# Side-chain preferences of an antibody Fv at a cupin domain

The starting design is an antibody Fv whose heavy and light variable domains have no well-defined position on the target in the model. That target is a cupin type-2 domain-containing protein from a Verrucomicrobiota bacterium, possibly a single domain of it.

Target sequence: MTTLLLEIAPGGQTGRHMHPVPSANYVLEGEVTSELDDHRQLTYRAGQAFVGAVQTWHNAFNRGTIPAKVLVVFVGQEGQPGTIFPQVI

Starting design: VH: EVQLQQFGAELVKPGASVKISCKASGYTFTDHPMDWVKQSHGKSLEWIGDIKPKSGTAVYNQKFKGKATLTVDKSSSTAYMELRSLTSEDTAIYYCARESRFNFVHWGQGTSVTVSS VL: DIVMTQSPSSLSVSAGEKVTMSCKSSQSLLNFVYRGYSLAWYQQKPGQPPKLLISGASTRASGVPDRFTGSGSGTDFTLTISSVQAEDLAVYYCQNNGFYPLTFGAGTKLELK

This is the structural model for those sequences.
Amino acid sequence: MTTLLLEIAPGGQTGRHMHPVPSANYVLEGEVTSELDDHRQLTYRAGQAFVGAVQTWHNAFNRGTIPAKVLVVFVGQEGQPGTIFPQVI
Amino acid sequence: EVQLQQFGAELVKPGASVKISCKASGYTFTDHPMDWVKQSHGKSLEWIGDIKPKSGTAVYNQKFKGKATLTVDKSSSTAYMELRSLTSEDTAIYYCARESRFNFVHWGQGTSVTVSS
Amino acid sequence: DIVMTQSPSSLSVSAGEKVTMSCKSSQSLLNFVYRGYSLAWYQQKPGQPPKLLISGASTRASGVPDRFTGSGSGTDFTLTISSVQAEDLAVYYCQNNGFYPLTFGAGTKLELK
């Protein structure tokens, strides 16, 4: 398992990316809006948890006025990348 | 073998609408987003938006909201862009491009839209 | 919106010379979590659509000659052509392809003397 603390500045975004493994996400502070591969948007606020999409390209936005802080836990096989960047293979 | 087929030219009058097609072949149409790009003569490329063919949902550059509408026809593997309320500022070449891992790897040849009074 | 600023706007060089062109973004193009930048380079020859040259700031697309090298990080990116060929006459565009809205630079036009 890999754990990271994600911080998104107000008005910021993570950029488009994909996770090859599942993630559990817990919003510590602020709000985050997840945009899925089909452009649906779901907003999560401090105290809420959600499961990250697997093997779909997505983005996340902070449309709030304070930093968004999210605890991200990737659950997968050892040696697998937690996130794949958009590169031509 | 991936191909994106566009018609080469459209001549239209101000105030009218035009619908541009992009026929895809050589891949599974629903597996890749389709982007649309405007290129005015002597100007840079502008991203208009993208559409996910599986769901038919689109995201637009704010500059083109109200101007452009992106749709797909899955049965014919064809993406469409409609431009409405045409003015001389809409005179440009319009490309469709297929995404592969966010890169615009395959492009149509472009459709030249000319808006003349 | 992320503004992509390319310089110079045009270059005139002799065949065989080394060419370097700049692309600067108004915000970091580092993709959120891990390695890589959401920056692509395209080549556009007259009368043709753009052609992908470089993805992830530094990865050559299939079929792109070794003389094309992408480099840089953060907000500062460079495309280098180590020995310019006649067929390299084109306009070169950089693109933010990860952060909505997607944006392109104004281009650098390469001409041969």

All structures and binding outcomes here are computed, with no affinity measurement behind them. Numbering is sequential along each chain. Antibody residues carry the prefix H: or L:, and target residues carry none. Each variant is built on and compared with the current lead, the best design up to that point.

## The CDRs of both chains

The first variant, H:T57D/H:N103S/L:N31G, alters CDR-H2, CDR-H3 and CDR-L1, where no contacts can yet be assigned. Predicted binding is weaker. The Fv still lacks a reliable placement, so the structure offers no explanation.

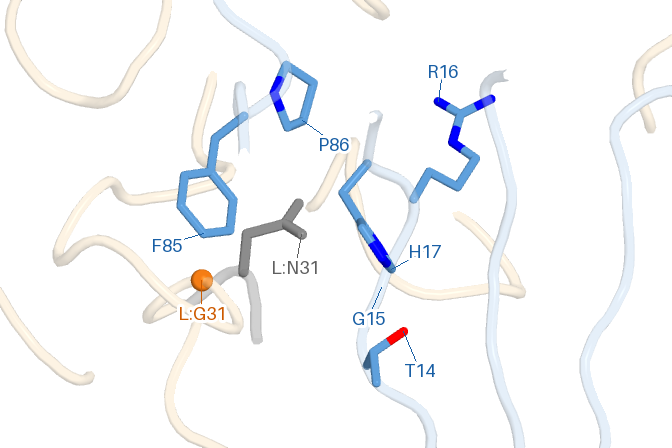
Close-up of L:N31G near target residues Thr14 to His17, Phe85 and Pro86, with the old side chain in gray, the new in orange and the target in blue. Here and below, any dashes link polar atoms that lie close in one sampled model; the text follows the consensus of the predictions, so the two can differ.

H:D50Y/L:F99L changes an aspartate in CDR-H2 and a phenylalanine in CDR-L3, both without known partners. The pair is computed to be unfavorable. The binding mode stays uncertain, and the two effects cannot be separated.

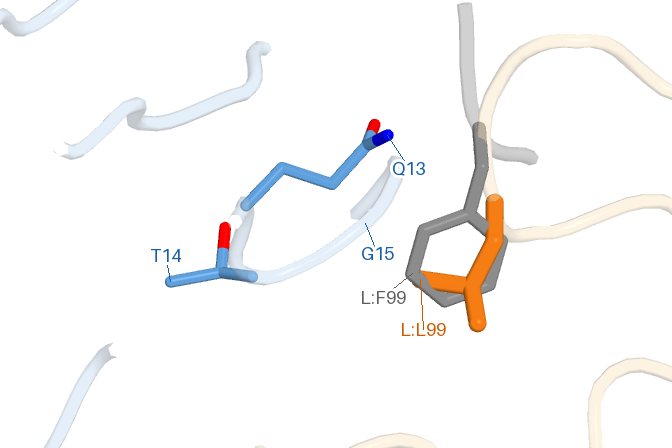
L:F99L with target residues Gln13, Thr14 and Gly15.

H:P33L replaces a CDR-H1 proline, likewise without assigned contacts. It is predicted to boost binding and becomes the current lead. The Fv now takes a defined position, with H:Leu33 grazing Arg16 and His39. Such light contact explains little, but removing the proline ring may let the loop settle differently.

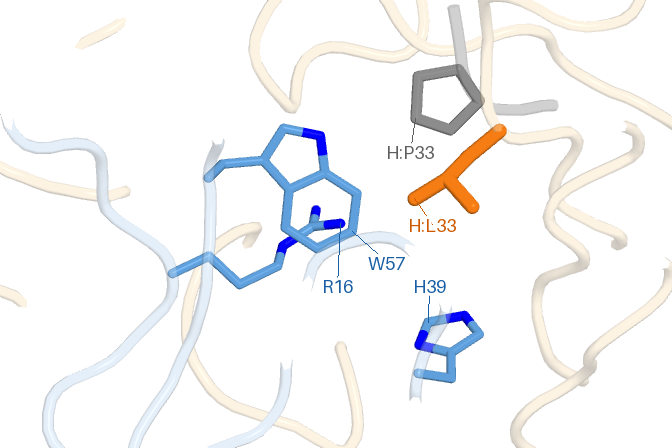
H:P33L with target residues Arg16, His39 and Trp57.

H:E99R/L:V33T alters a CDR-H3 glutamate that forms a salt bridge with Arg16 and a CDR-L1 valine that rests against His17. Predicted binding is much weaker, and the defined placement is lost. Charge reversal probably sets one arginine against another, although the more polar threonine may contribute.

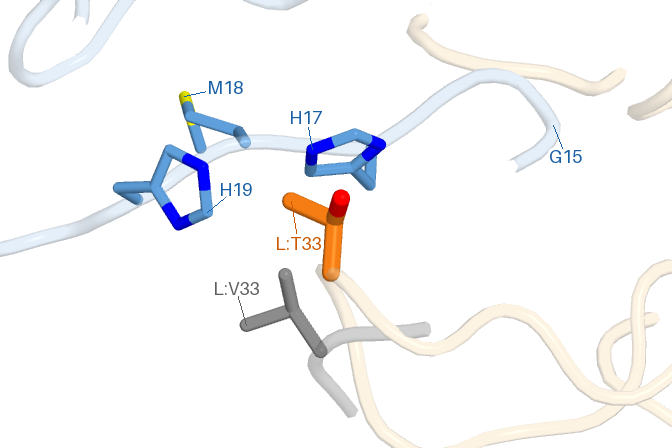
L:V33T, overlaid on the earlier design's pose, with target residues Gly15, His17, Met18 and His19.

## CDR-L3 and CDR-L1

L:F99Q replaces the ring that lies along Gln13, Thr14 and Gly15. The substitution is predicted to be deleterious, and the model no longer places the Fv reliably. A flat ring probably covers this stretch, where glycine leaves the backbone exposed, better than a flexible amide does.

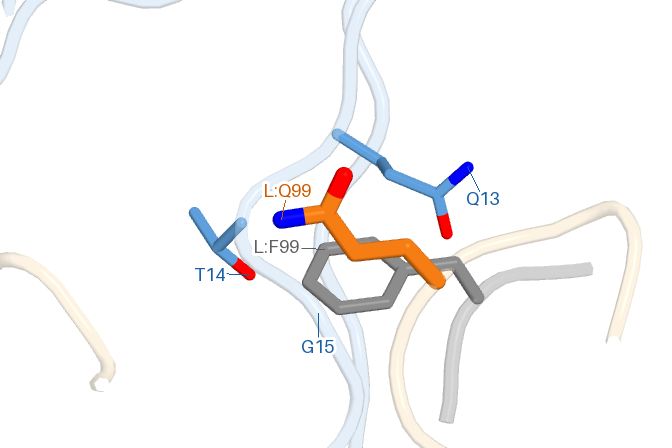
L:F99Q with target residues Gln13, Thr14 and Gly15.

L:V33L lengthens the side chain touching His17 by one carbon. It is expected to enhance affinity and is carried forward. L:Leu33 reaches His19 and Phe74, while L:Phe32 gains contact with Thr14. Extra nonpolar reach seems to suit this ring-lined patch.

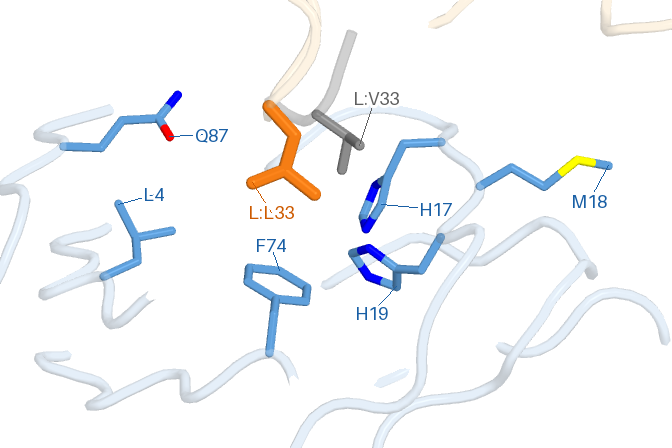
L:V33L with target residues including His17, His19 and Phe74.

Next door, L:F32P replaces a side chain that contacts Leu4, Leu6, Thr14, His17, His19 and Gln87. This is computed to be strongly unfavorable, and the docking becomes uncertain. Proline probably cannot cover so broad a surface, and it may also distort CDR-L1.

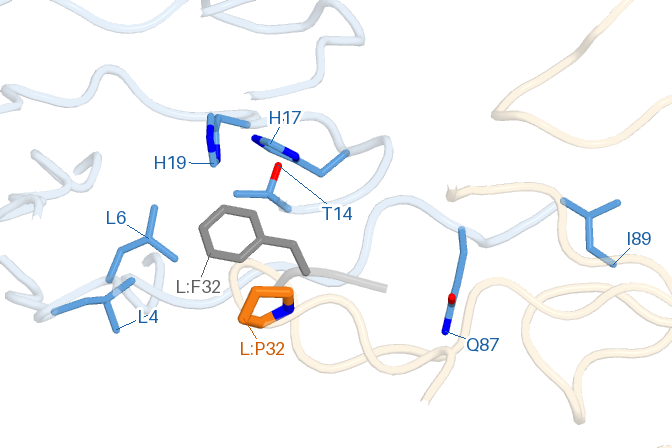
L:F32P with target residues including Leu4, Leu6, Thr14, His17, His19 and Gln87.

## CDR-H2 and CDR-L1

H:K52S/L:Y34D changes a residue in each loop. H:Lys52 forms a salt bridge with Asp37 and touches Asp38, while L:Tyr34 lies against Met18 and hydrogen-bonds to its backbone. Predicted binding is stronger, and the pair enters the lead. H:Ser52 retains contact with Asp38, H:Ser55 gains it, and L:Asp34 only brushes His17 and Met18. A smaller residue at H:52 may let CDR-H2 approach more closely, offsetting the lost salt bridge, but neither substitution is isolated.

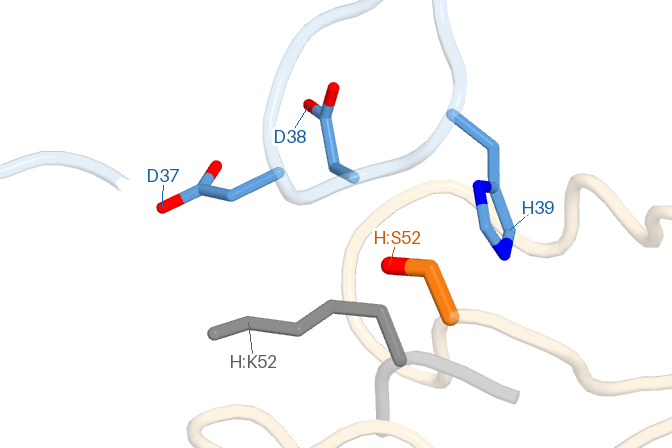
H:K52S with target residues Asp37, Asp38 and His39.

H:S52F puts a ring in place of the serine beside Asp38. It is predicted to diminish binding. H:Phe52 still touches Asp38, but H:Ser55 no longer does, suggesting that bulk holds the rest of the loop away.

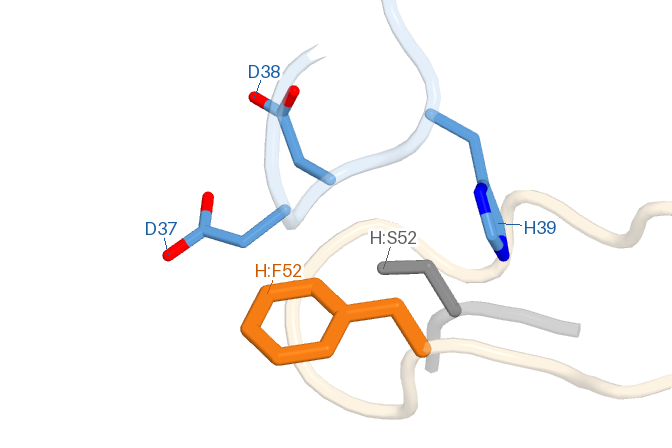
H:S52F with target residues Asp37, Asp38 and His39.

L:G36R adds a side chain at a CDR-L1 position with no persistent target contact. The variant is computed to be favorable and becomes the lead. The arginine has no stable partner either. However, L:Asn31 gains hydrogen bonds to the backbone of Thr14 and Gly15, and H:Ser52 gains one to that of Asp38, while L:Phe32 leaves Leu6 and Thr14. The effect seems indirect, perhaps because replacing glycine restricts the loop's shape.

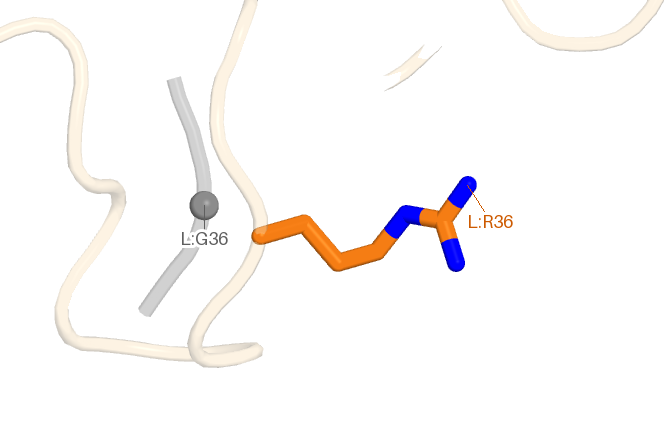
L:G36R, with no target residue near enough to be drawn.

## CDR-H2, CDR-H3 and the light-chain loops

H:T57L/H:R101D/H:F102L spans two heavy-chain loops. H:Thr57 touches His39, H:Arg101 touches Met18, and H:Phe102 contacts Arg16, His17, Met18 and Trp57. Together the substitutions are predicted to be beneficial, and all are kept.

H:Leu57 now reaches Arg40 as well as His39. H:Asp101 rests against Trp57 and hydrogen-bonds to it, while H:Leu102 retains Arg16 and Trp57. L:Arg36 also meets Trp57, although H:Leu33 leaves it and H:Ser52 loses its hydrogen bond to Asp38. A better fit around the tryptophan and less positive charge near Arg16 are plausible reasons, but no single substitution can be credited.

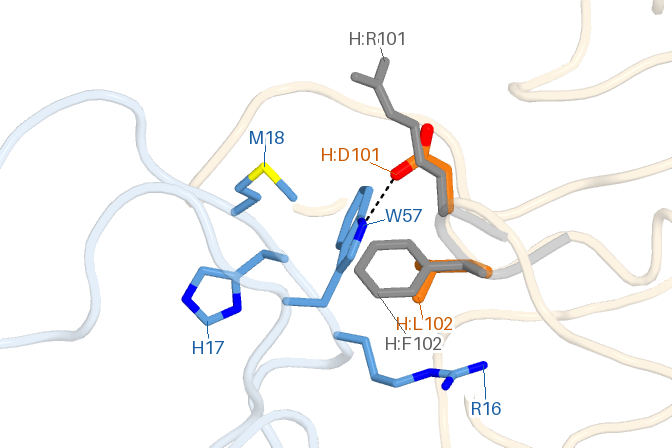
H:R101D/H:F102L with target residues Arg16, His17, Met18 and Trp57.

In CDR-L3, L:G98D/L:F99S changes a glycine whose backbone hydrogen-bonds to that of Arg16, along with the ring covering Gln13 to Gly15. The variant is expected to reduce affinity. L:Asp98 preserves the backbone bond and L:Leu102 gains contact with Arg16, but L:Ser99 reaches only Gln13. Hydrogen bonds from L:Asn31 to Gly15 and from L:Tyr100 to Arg16 disappear, as does the packing of H:Asp101 against Trp57. Loss of the ring is a likely cause, consistent with L:F99Q, though the aspartate may share responsibility.

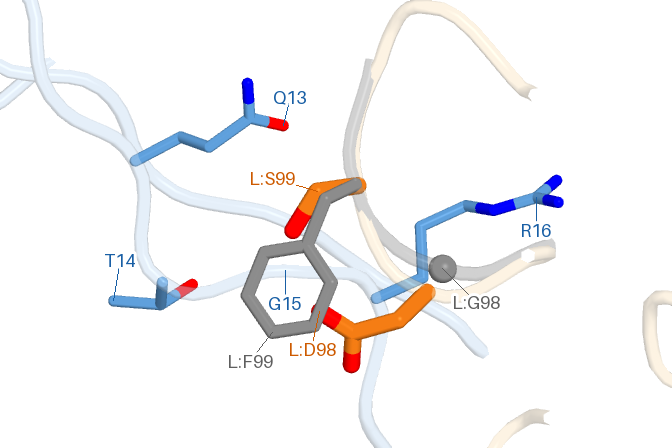
L:G98D/L:F99S with target residues Gln13, Thr14, Gly15 and Arg16.

H:S55N enlarges a serine that touches Asp38 and hydrogen-bonds to its backbone. The change is predicted to be neutral, and the lead keeps serine. Asparagine maintains the bond, although neither it nor H:Lys54 packs against Asp38. Preserving that bond may be what matters most here.

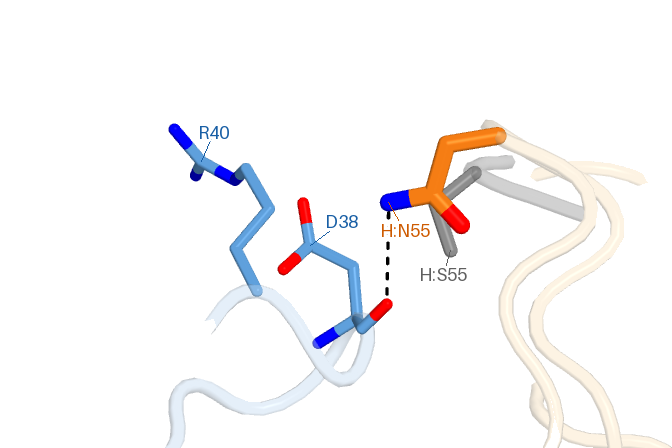
H:S55N with target residues Asp38 and Arg40.

H:S52R exchanges the serine contacting Asp38 for a long, positively charged side chain. Predicted binding is far weaker. H:Arg52 touches Asp38 and hydrogen-bonds to the backbone of Asp37, but H:Lys54 and H:Ser55 both lose their packing against Asp38. As with phenylalanine, size appears to displace the neighbors, even though the charge complements the aspartates.

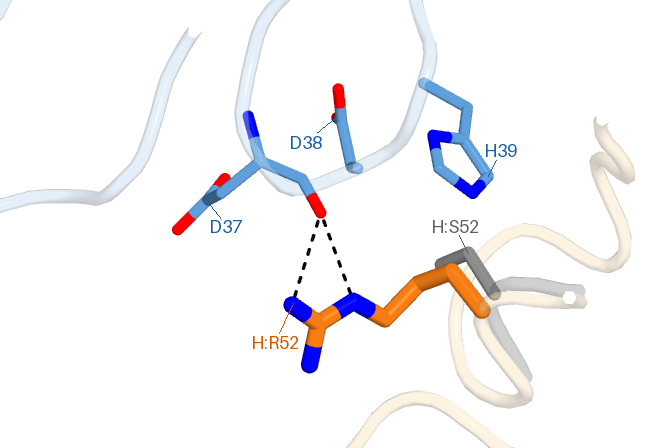
H:S52R with target residues Asp37, Asp38 and His39.

H:S52R/L:D34M/L:F99V combines that substitution with two in the light chain. In the current lead, H:Ser52 touches Asp38, L:Asp34 contacts His17 and hydrogen-bonds to the Met18 backbone, and L:Phe99 covers Gln13 to Gly15. The combination is predicted to diminish binding sharply.

H:Arg52 makes the same contacts as before, and H:Lys54 again leaves Asp38. L:Met34 touches His17 and Trp57 without the Met18 bond, L:Val99 reaches only Gln13, and L:Asn31 loses its Gly15 bond and His17 contact. Because H:S52R alone carries a large predicted penalty, the cost of the other two is uncertain.

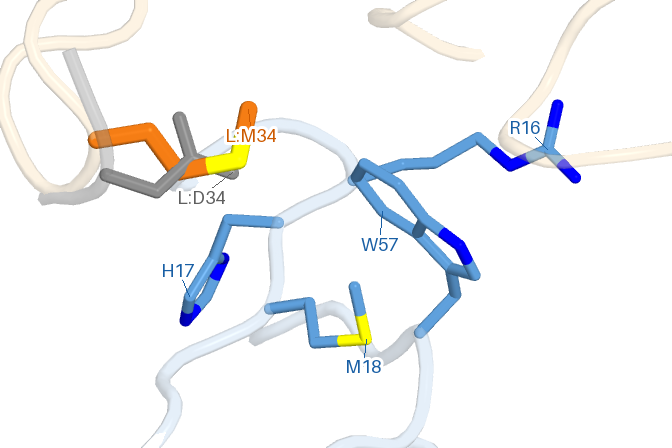
L:D34M with target residues Arg16, His17, Met18 and Trp57.

## The interface as a whole

The best design carries H:P33L/H:K52S/H:T57L/H:R101D/H:F102L/L:V33L/L:Y34D/L:G36R. Its predicted binding is much stronger than that of the starting design, and its interface is modelled with confidence.

Final design: VH: EVQLQQFGAELVKPGASVKISCKASGYTFTDHLMDWVKQSHGKSLEWIGDISPKSGLAVYNQKFKGKATLTVDKSSSTAYMELRSLTSEDTAIYYCARESDLNFVHWGQGTSVTVSS VL: DIVMTQSPSSLSVSAGEKVTMSCKSSQSLLNFLDRRYSLAWYQQKPGQPPKLLISGASTRASGVPDRFTGSGSGTDFTLTISSVQAEDLAVYYCQNNGFYPLTFGAGTKLELK

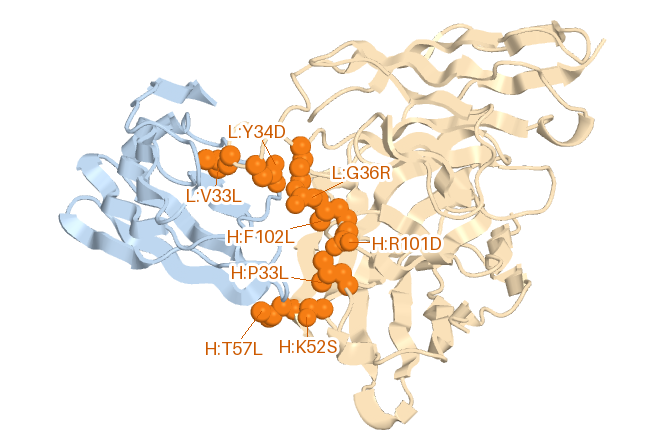
The final complex, with the target in pale blue, the Fv in pale orange and the side chains that differ from the start as orange spheres.

The predictions favor a binder that follows the target from Gln13 to His19. Arg16 is central, forming a salt bridge with H:Glu99 and hydrogen bonds with L:Asn31, L:Asn97, L:Gly98 and L:Tyr100. Along this stretch, the models prefer an aromatic ring at L:99 over Gln13 to Gly15, and leucine at L:33, which ends up against Thr14 and His17. Polar residues at L:31 and L:34 bond to the target backbone.

On either side, Trp57 accommodates H:Asp101, H:Leu102 and L:Arg36, while His39 takes a hydrogen bond from H:Asp50 and nonpolar contact from H:Leu33, H:Leu57 and H:Val59. Beside Asp38, the predictions favor a small residue at H:52 and a small polar one, serine or asparagine, at H:55.

They disfavor bulk at H:52 even when its charge is complementary, proline at H:33 or L:32, and loss of the L:99 ring. Positive charge at H:99, facing Arg16, is probably also best avoided, though it appears only in a double substitution.